Interviewer: How does a nanobody grip a surface where greasy helical side chains lie among charged groups and exposed loop backbone? That is the problem posed by Xre, an HTH-type transcriptional regulator from Clostridium.

The target sequence is: MKQISLEIFAKRLKKLREDSGLSTRALGELIGTSNATISRYETGKRDPDLILVHNIAKHFNVTIEYLCGEDTDSDEESLIKMFSGLSEESKKDAIKYITYLSEKER

The starting nanobody is: QVQLVESGGGLVQAGGSLRLSCAASGSTSSIRAMGWYRQAPGKERELVAAILRRSGRTYYADSVKGRFTISRDNAKNTVYLQMNSLKPEDTAVYYCAAMAPGMETPYWGQGTQVTVSS

Modelled complex:
């Protein structure tokens, strides 16, 4: 069983923040932590909290798995790629099934 | 909504072992990660261990590496924390947490007390 890569987490967090044009202070305010804490995460000097990883993933619209070192994109991104390659009829069928699952889980 | 129920806490002598369980119920298919936190009196709550639901990748705090093992049984929607070589400093209330997309805050269990006597 592989471990979560804190080294990769640090690199991906920094890239996401910089690509978005956010300072460490701005990101901290958005996800509920200090700029010092963000800086320590990005330099590998502090292990991230799972709640914070969740909030970062939510903000940047990426998965927890991506932040934690997995090479593949989220199941959502993979689904979008698969969906985009479907015929229009198949897209309608996929939407019906996903709608069914969403309503069933309510 | 997801409900989390912890069990397995108790009183144990230093050097002993305990196994915590956290059973999730409700809309559990949305859960992406689960973890164990602990909070000792007068201290901040800290992450002890985490596991990603799909890949099974794990994280451990330095203070517990080599002594604690997190595992999952996805069919039962349950995570476990096997705690070996317990020390008095491990005394805390242990909380299970679960993360799902779109949540502002995690789902939390009620907590289970672990007390390690010297």
């Amino acid at each position: 069983m592989k471990q979560i890569s804190l080294e990769i987490f640090a690199k991906r967090l920094k890239k996401l923040r910089e690509d978005s044009g956010l300072s460490t202070r701005a990101l901290g305010e958005l996800i509920g932590t200090s700029n010092a804490t963000i800086s320590r995460y990005e330099t590998g000097k502090r292990d991230p909290d799972l709640i914070l990883v969740h909030n970062i993933a939510k903000h940047f619209n990426v998965t927890i798995e991506y932040l934690c070192g997995e090479d593949t994109d989220s199941d959502e991104e993979s689904l979008i790629k698969m969906f985009s390659g479907l015929s229009e009829e198949s897209k309608k069928d996929a939407i019906k099934y996903i709608t069914y699952l969403s309503e069933k889980e309510r | 909504q997801v409900q989390l129920v912890e069990s397995g806490g108790g009183l144990v002598q230093a050097g002993g072992s305990l196994r915590l369980s956290c059973a999730a119920s409700g809309s559990t298919s949305s859960i992406r990660a689960m973890g164990w936190y602990r909070q000792a009196p007068g201290k901040e709550r800290e992450l002890v261990a985490a596991i990603l639901r799909r890949s099974g990748r794990t994280y451990y705090a330095d203070s517990v590496k080599g002594r604690f093992t997190i595992s999952r049984d996805n069919a039962k929607n349950t995570v476990y924390l096997q705690m070996n070589s317990l020390k008095p400093e491990d005394t805390a209330v242990y909380y299970c947490a679960a993360m799902a997309p779109g949540m502002e805050t995690p789902y939390w269990g009620q907590g289970t007390q672990v007390t390690v006597s010297s």

Designer: It has to cover the nonpolar patches while giving nearby polar groups suitable partners. All structures and binding effects here are predicted by a model, and none is an experimental result. Numbering runs sequentially along each chain, without an antibody scheme.

Interviewer: The first variant combines Y59W in CDR2 with M103R in CDR3. How does it compare?

Designer: It is a better predicted binder and becomes the baseline, the design that later variants build on. Trp59 keeps the tyrosine's hydrogen bond to target Asp47, and its larger ring also reaches target Ile4. Arg103 retains methionine's backbone hydrogen bond to target His54. Extra nonpolar contact may help, but neither replacement is isolated.

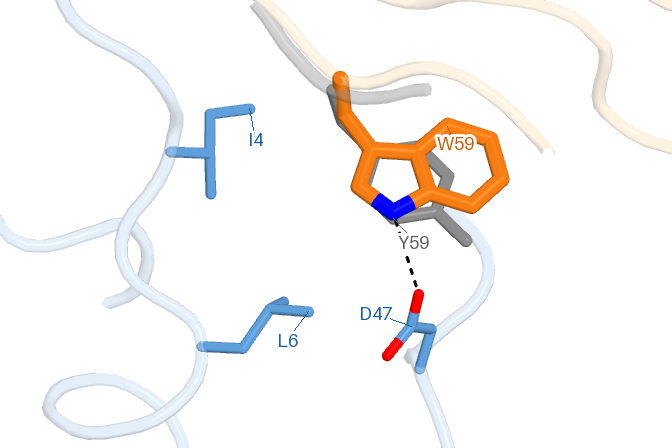
Y59W beside target Ile4, Leu6 and Asp47, with the old side chain gray, the new one orange and target residues blue. These views use one predicted model apiece and draw its polar contacts as dashes; the discussion ignores those that don't recur across predictions.

Interviewer: What about G56D in CDR2?

Designer: Computed binding goes down. Glycine only grazes target Lys2, and aspartate forms no salt bridge there, merely brushing it and Met1. Binder Trp59 loses its hydrogen bond to target Asp47. Glycine's flexibility may suit this loop better, and it stays.

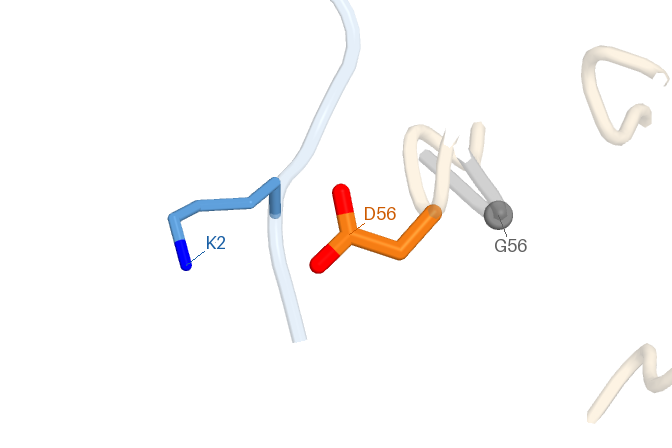
G56D with target Lys2.

Interviewer: And A100N in CDR3?

Designer: It is predicted to be harmless, with no clear benefit. Either side chain only skims target His54. Binder Pro101 gains a backbone hydrogen bond to target Lys58, but the baseline keeps alanine.

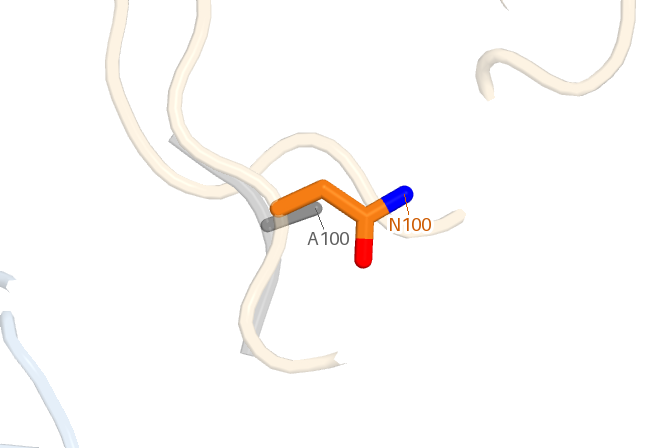
A100N, with no target residue near enough to draw.

Interviewer: How do A50L and S55H fare together in CDR2?

Designer: They are predicted to weaken binding greatly and are dropped. In the baseline, binder Ala50 lightly touches target Leu50, and Ser55 hydrogen-bonds to target Glu70. The variant has no reliable placement, so crowding by either larger side chain is only a guess.

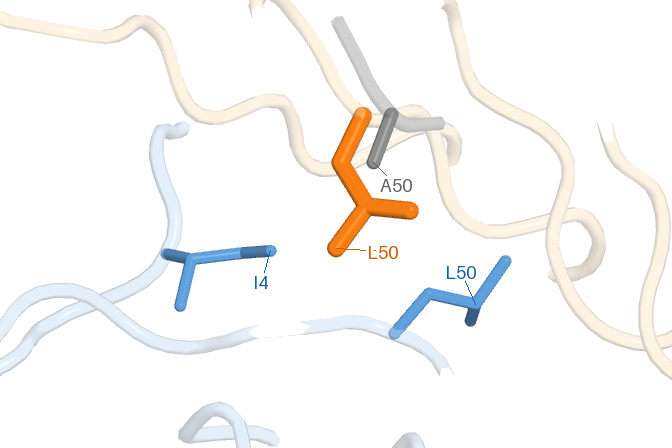
A50L with target Ile4 and Leu50.

Interviewer: What follows from L52I with G56E, in the same loop?

Designer: This is a poorer predicted binder, so the baseline stands. Isoleucine keeps leucine's contacts with target Ile4 and Cys68 and trades Glu70 for Glu65. Glu56 barely reaches target Met1 and Lys2. As with G56D, binder Trp59 loses its hydrogen bond, hinting that an acid at 56 unsettles the loop, though isoleucine may contribute.

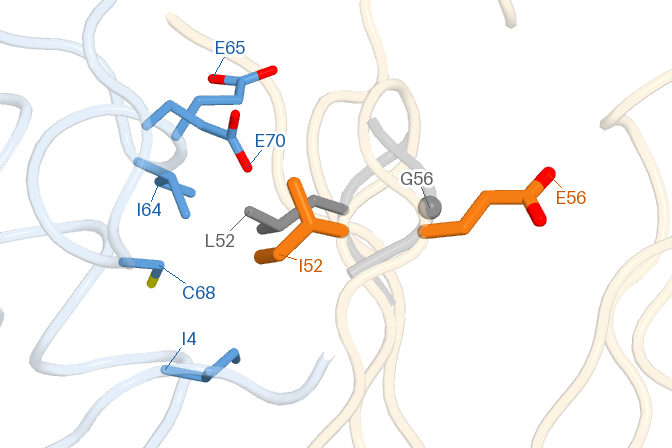
L52I and G56E with target Ile4, Ile64, Glu65, Cys68 and Glu70.

Interviewer: What does R32Y in CDR1 do alongside A100S?

Designer: The pair is expected to enhance affinity, and both enter the baseline. Arginine's salt bridge to target Glu65 gives way to a tyrosine that hydrogen-bonds to target His54 and rests against Ile64. Binder Arg54 gains a backbone hydrogen bond to Glu65, while Ser100 remains peripheral. A ring with a polar tip plausibly suits this mixed patch, although serine's share is unknown.

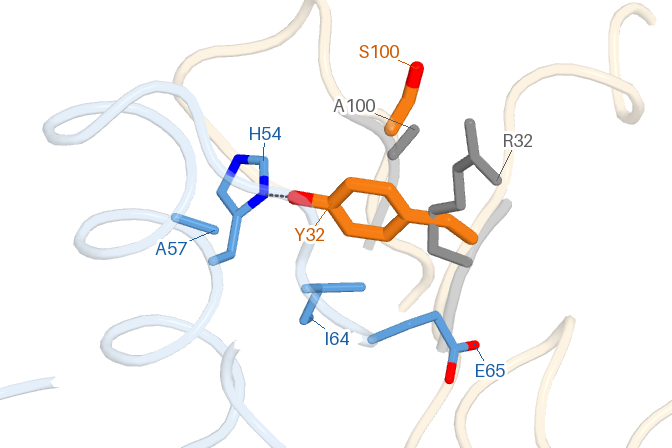
R32Y and A100S with target His54, Ala57, Ile64 and Glu65.

Interviewer: And P101N in CDR3?

Designer: Computed binding falls sharply, so proline stays. It only brushes target His54 and Lys58, and asparagine makes no lasting contact. Binder Leu52 and Arg54 also lose contact with target Glu65. The local contacts explain little; proline's rigidity may help shape the loop.

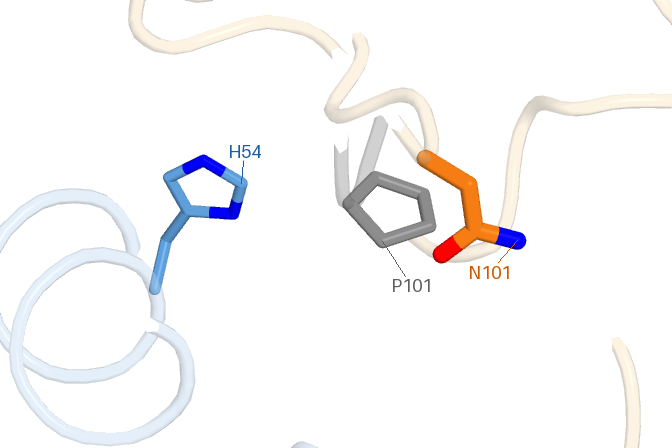
P101N with target His54.

Interviewer: Suppose L52I comes with R54H in CDR2?

Designer: That is predicted to be very harmful and is discarded. Baseline Leu52 lies against target Ile64, Glu65 and Cys68, while Arg54 contacts Glu65 and forms a salt bridge with target Asp75. Mostly neutral histidine could forfeit that attraction, but the variant's binding mode is too uncertain to say.

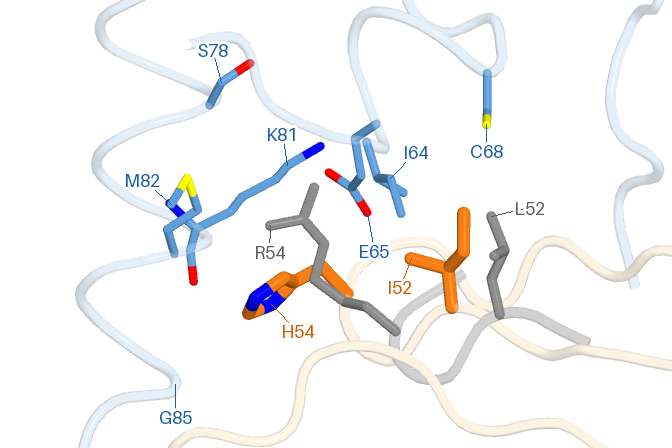
R54H and L52I with target Ile64, Glu65, Cys68, Ser78, Lys81, Met82 and Gly85.

Interviewer: How about R54T with R57P, also in CDR2?

Designer: The result is a far poorer predicted binder, with no dependable pose, and both arginines stay. Besides Arg54's contacts, it risks Arg57's salt bridge to target Glu70 and hydrogen bonds to the backbone of target Gln3 and Gly69. Proline might also distort the loop.

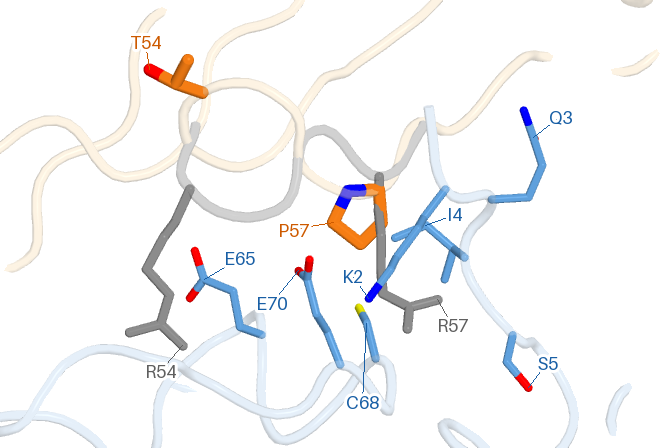
R57P and R54T with target Lys2, Gln3, Ile4, Ser5, Glu65, Cys68 and Glu70.

Interviewer: What happens with M99D in CDR3?

Designer: It is expected to reduce affinity severely, so methionine remains. Met99 nestles against target Leu50, Ile51 and His54, whereas the aspartate variant finds no convincing fit. A short, charged side chain probably covers this greasy patch poorly and is costly to bury.

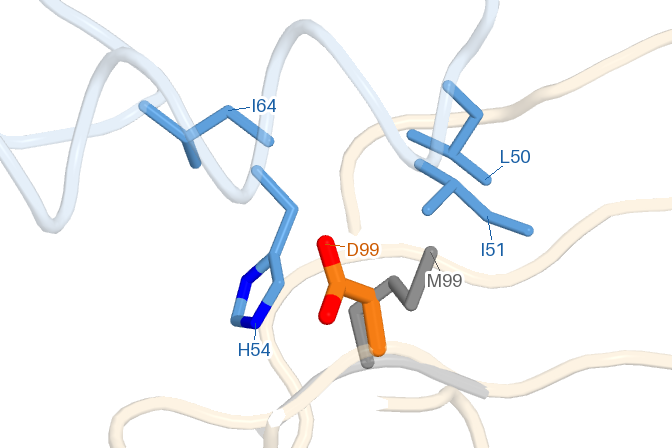
M99D laid onto the baseline pose, with target Leu50, Ile51, His54 and Ile64.

Interviewer: And the CDR2 neighbors L52Y and R53L?

Designer: Computed binding drops steeply, and neither is kept. Leu52 sits against the target's Ile64, Glu65 and Cys68, while Arg53 scarcely meets Glu65. Tyrosine may be too bulky, but without a trustworthy pose the cause stays open.

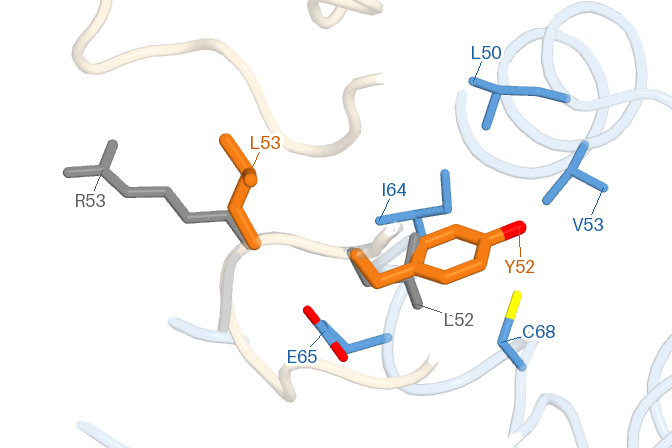
L52Y and R53L laid onto the baseline pose, with target Leu50, Val53, Ile64, Glu65 and Cys68.

Interviewer: What does Y32M do in CDR1?

Designer: It is predicted to weaken binding, so tyrosine stays. Methionine loses both the hydrogen bond to target His54 and the contact with Ile64, and only grazes Glu65. This single replacement suggests that tyrosine itself contributes.

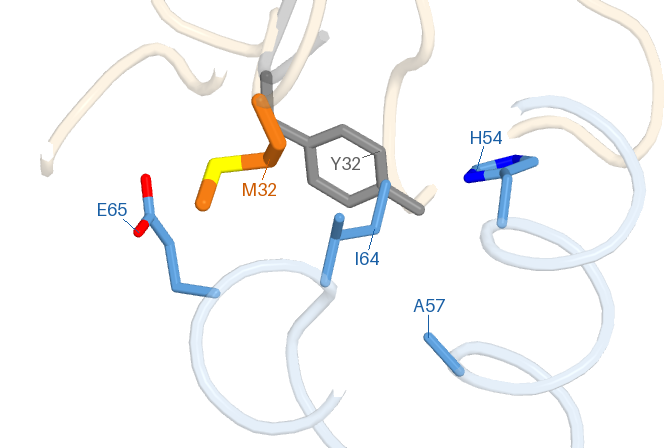
Y32M with target His54, Ala57, Ile64 and Glu65.

Interviewer: What about Y32F together with R57G?

Designer: They are expected to reduce affinity greatly and are set aside. Phenylalanine still contacts target His54 and Ile64 but lacks the hydrogen-bonding hydroxyl. Glycine gives up arginine's packing and polar bonds, barely reaching target Lys2, Ile4 and Glu70. Either loss could matter.

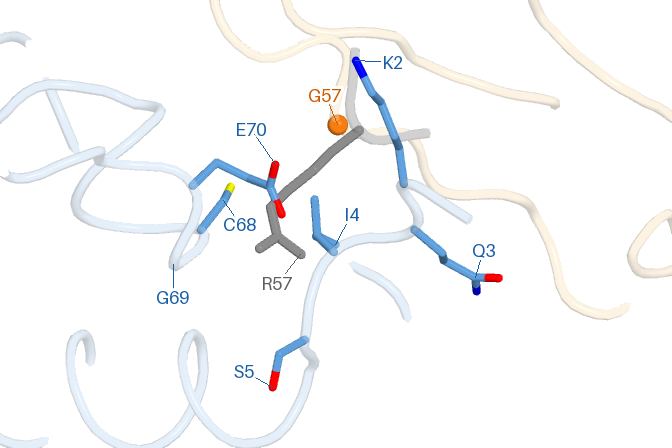
R57G with target Lys2, Gln3, Ile4, Ser5, Cys68, Gly69 and Glu70.

Interviewer: How does M99T fare in CDR3?

Designer: It is a much poorer predicted binder, with no credible placement, and is rejected. Threonine is uncharged, so charge alone seems unlikely to explain both results at 99. Methionine's long, nonpolar reach toward target Leu50 and Ile51 is the likelier need.

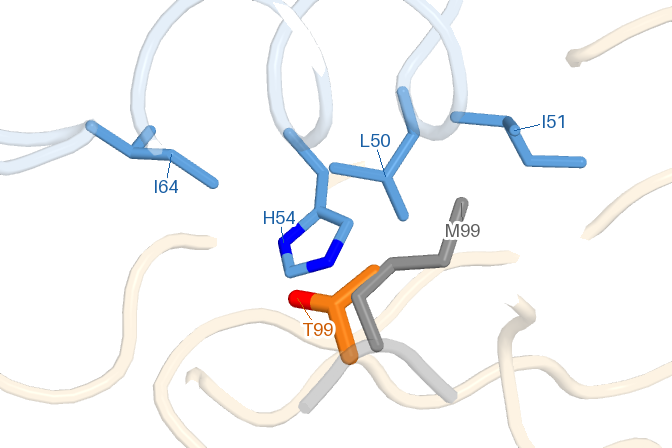
M99T with target Leu50, Ile51, His54 and Ile64.

Interviewer: And R57E with S100T?

Designer: This pair is predicted to be very harmful, leaving the baseline unchanged. No clear pose emerges. Glutamate could repel target Glu70, arginine's salt-bridge partner. Ser100 hardly contacts target His54, but an effect of threonine cannot be excluded.

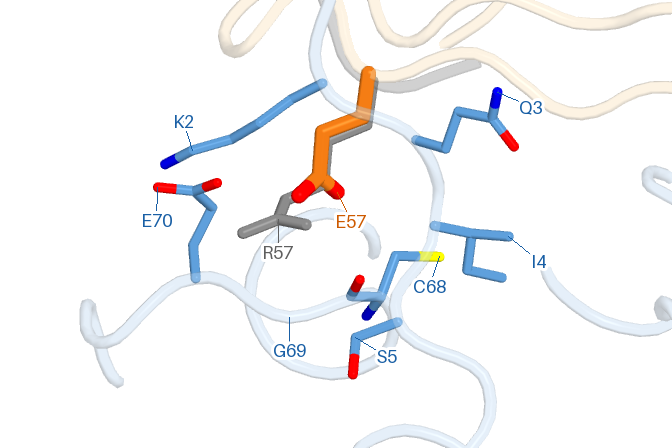
R57E laid onto the baseline pose, with target Lys2, Gln3, Ile4, Ser5, Cys68, Gly69 and Glu70.

Interviewer: What does R57I do?

Designer: It is predicted to strengthen binding and joins the baseline. Isoleucine gives up arginine's salt bridge and hydrogen bonds, but also removes a positive charge near target Lys2. It fits against target Lys2, Cys68, Gly69 and now Ile4, while binder Thr58 gains a hydrogen bond to Lys2's backbone. Given the glycine, proline and glutamate variants, this spot seems to reward nonpolar bulk that leaves the backbone undistorted.

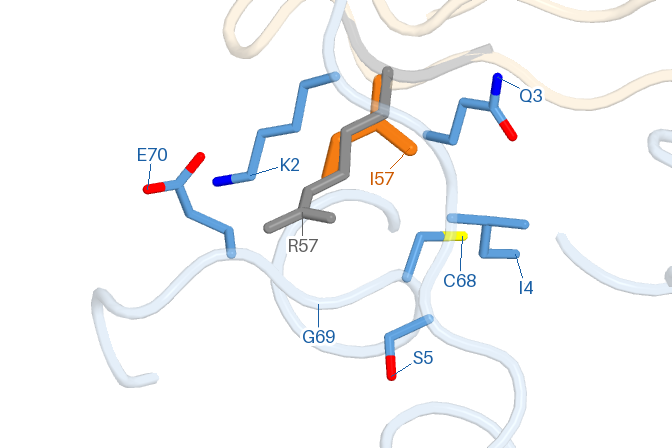
R57I with target Lys2, Gln3, Ile4, Ser5, Cys68, Gly69 and Glu70.

Interviewer: Which design comes out best overall?

Designer: The one carrying R32Y, R57I, Y59W, A100S and M103R. It is a far better predicted binder than the start, with a confidently modelled interface.

Its sequence is: QVQLVESGGGLVQAGGSLRLSCAASGSTSSIYAMGWYRQAPGKERELVAAILRRSGITWYADSVKGRFTISRDNAKNTVYLQMNSLKPEDTAVYYCAAMSPGRETPYWGQGTQVTVSS

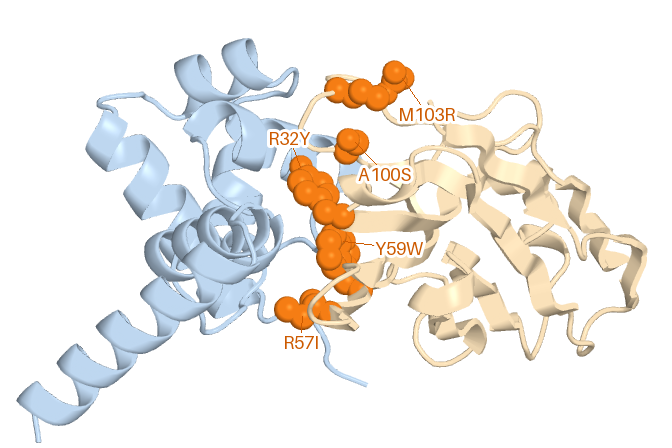
The whole final complex, with the target pale blue, the binder pale orange and side chains that differ from the start as orange spheres.

Interviewer: So what does this target want from a binder?

Designer: The predictions favor nonpolar cover with well-placed hydrogen bonds. A long hydrophobic side chain, Met99, covers target Leu50 and Ile51, with binder Tyr37, Leu47, Pro106 and Trp108 around that patch. Tyr32 offers target Ile64 a ring and His54 a hydroxyl. Binder Leu52, Ile57 and Trp59 surround target Cys68, the latter two also covering Ile4, while Thr58 pairs with the target's N-terminal backbone. Trp59 now hydrogen-bonds to the backbone of target Pro48.

They also favor keeping the binder's Gly56 and Pro101, despite their sparse contacts, and avoiding acids at 56 or short polar residues at 99. Evidence against changing 50 and 52 to 55, or putting glycine, proline or glutamate at 57, comes only from paired replacements. Salt bridges appear negotiable: at binder positions 32 and 57, the predictions prefer designs that trade them for a closer nonpolar fit.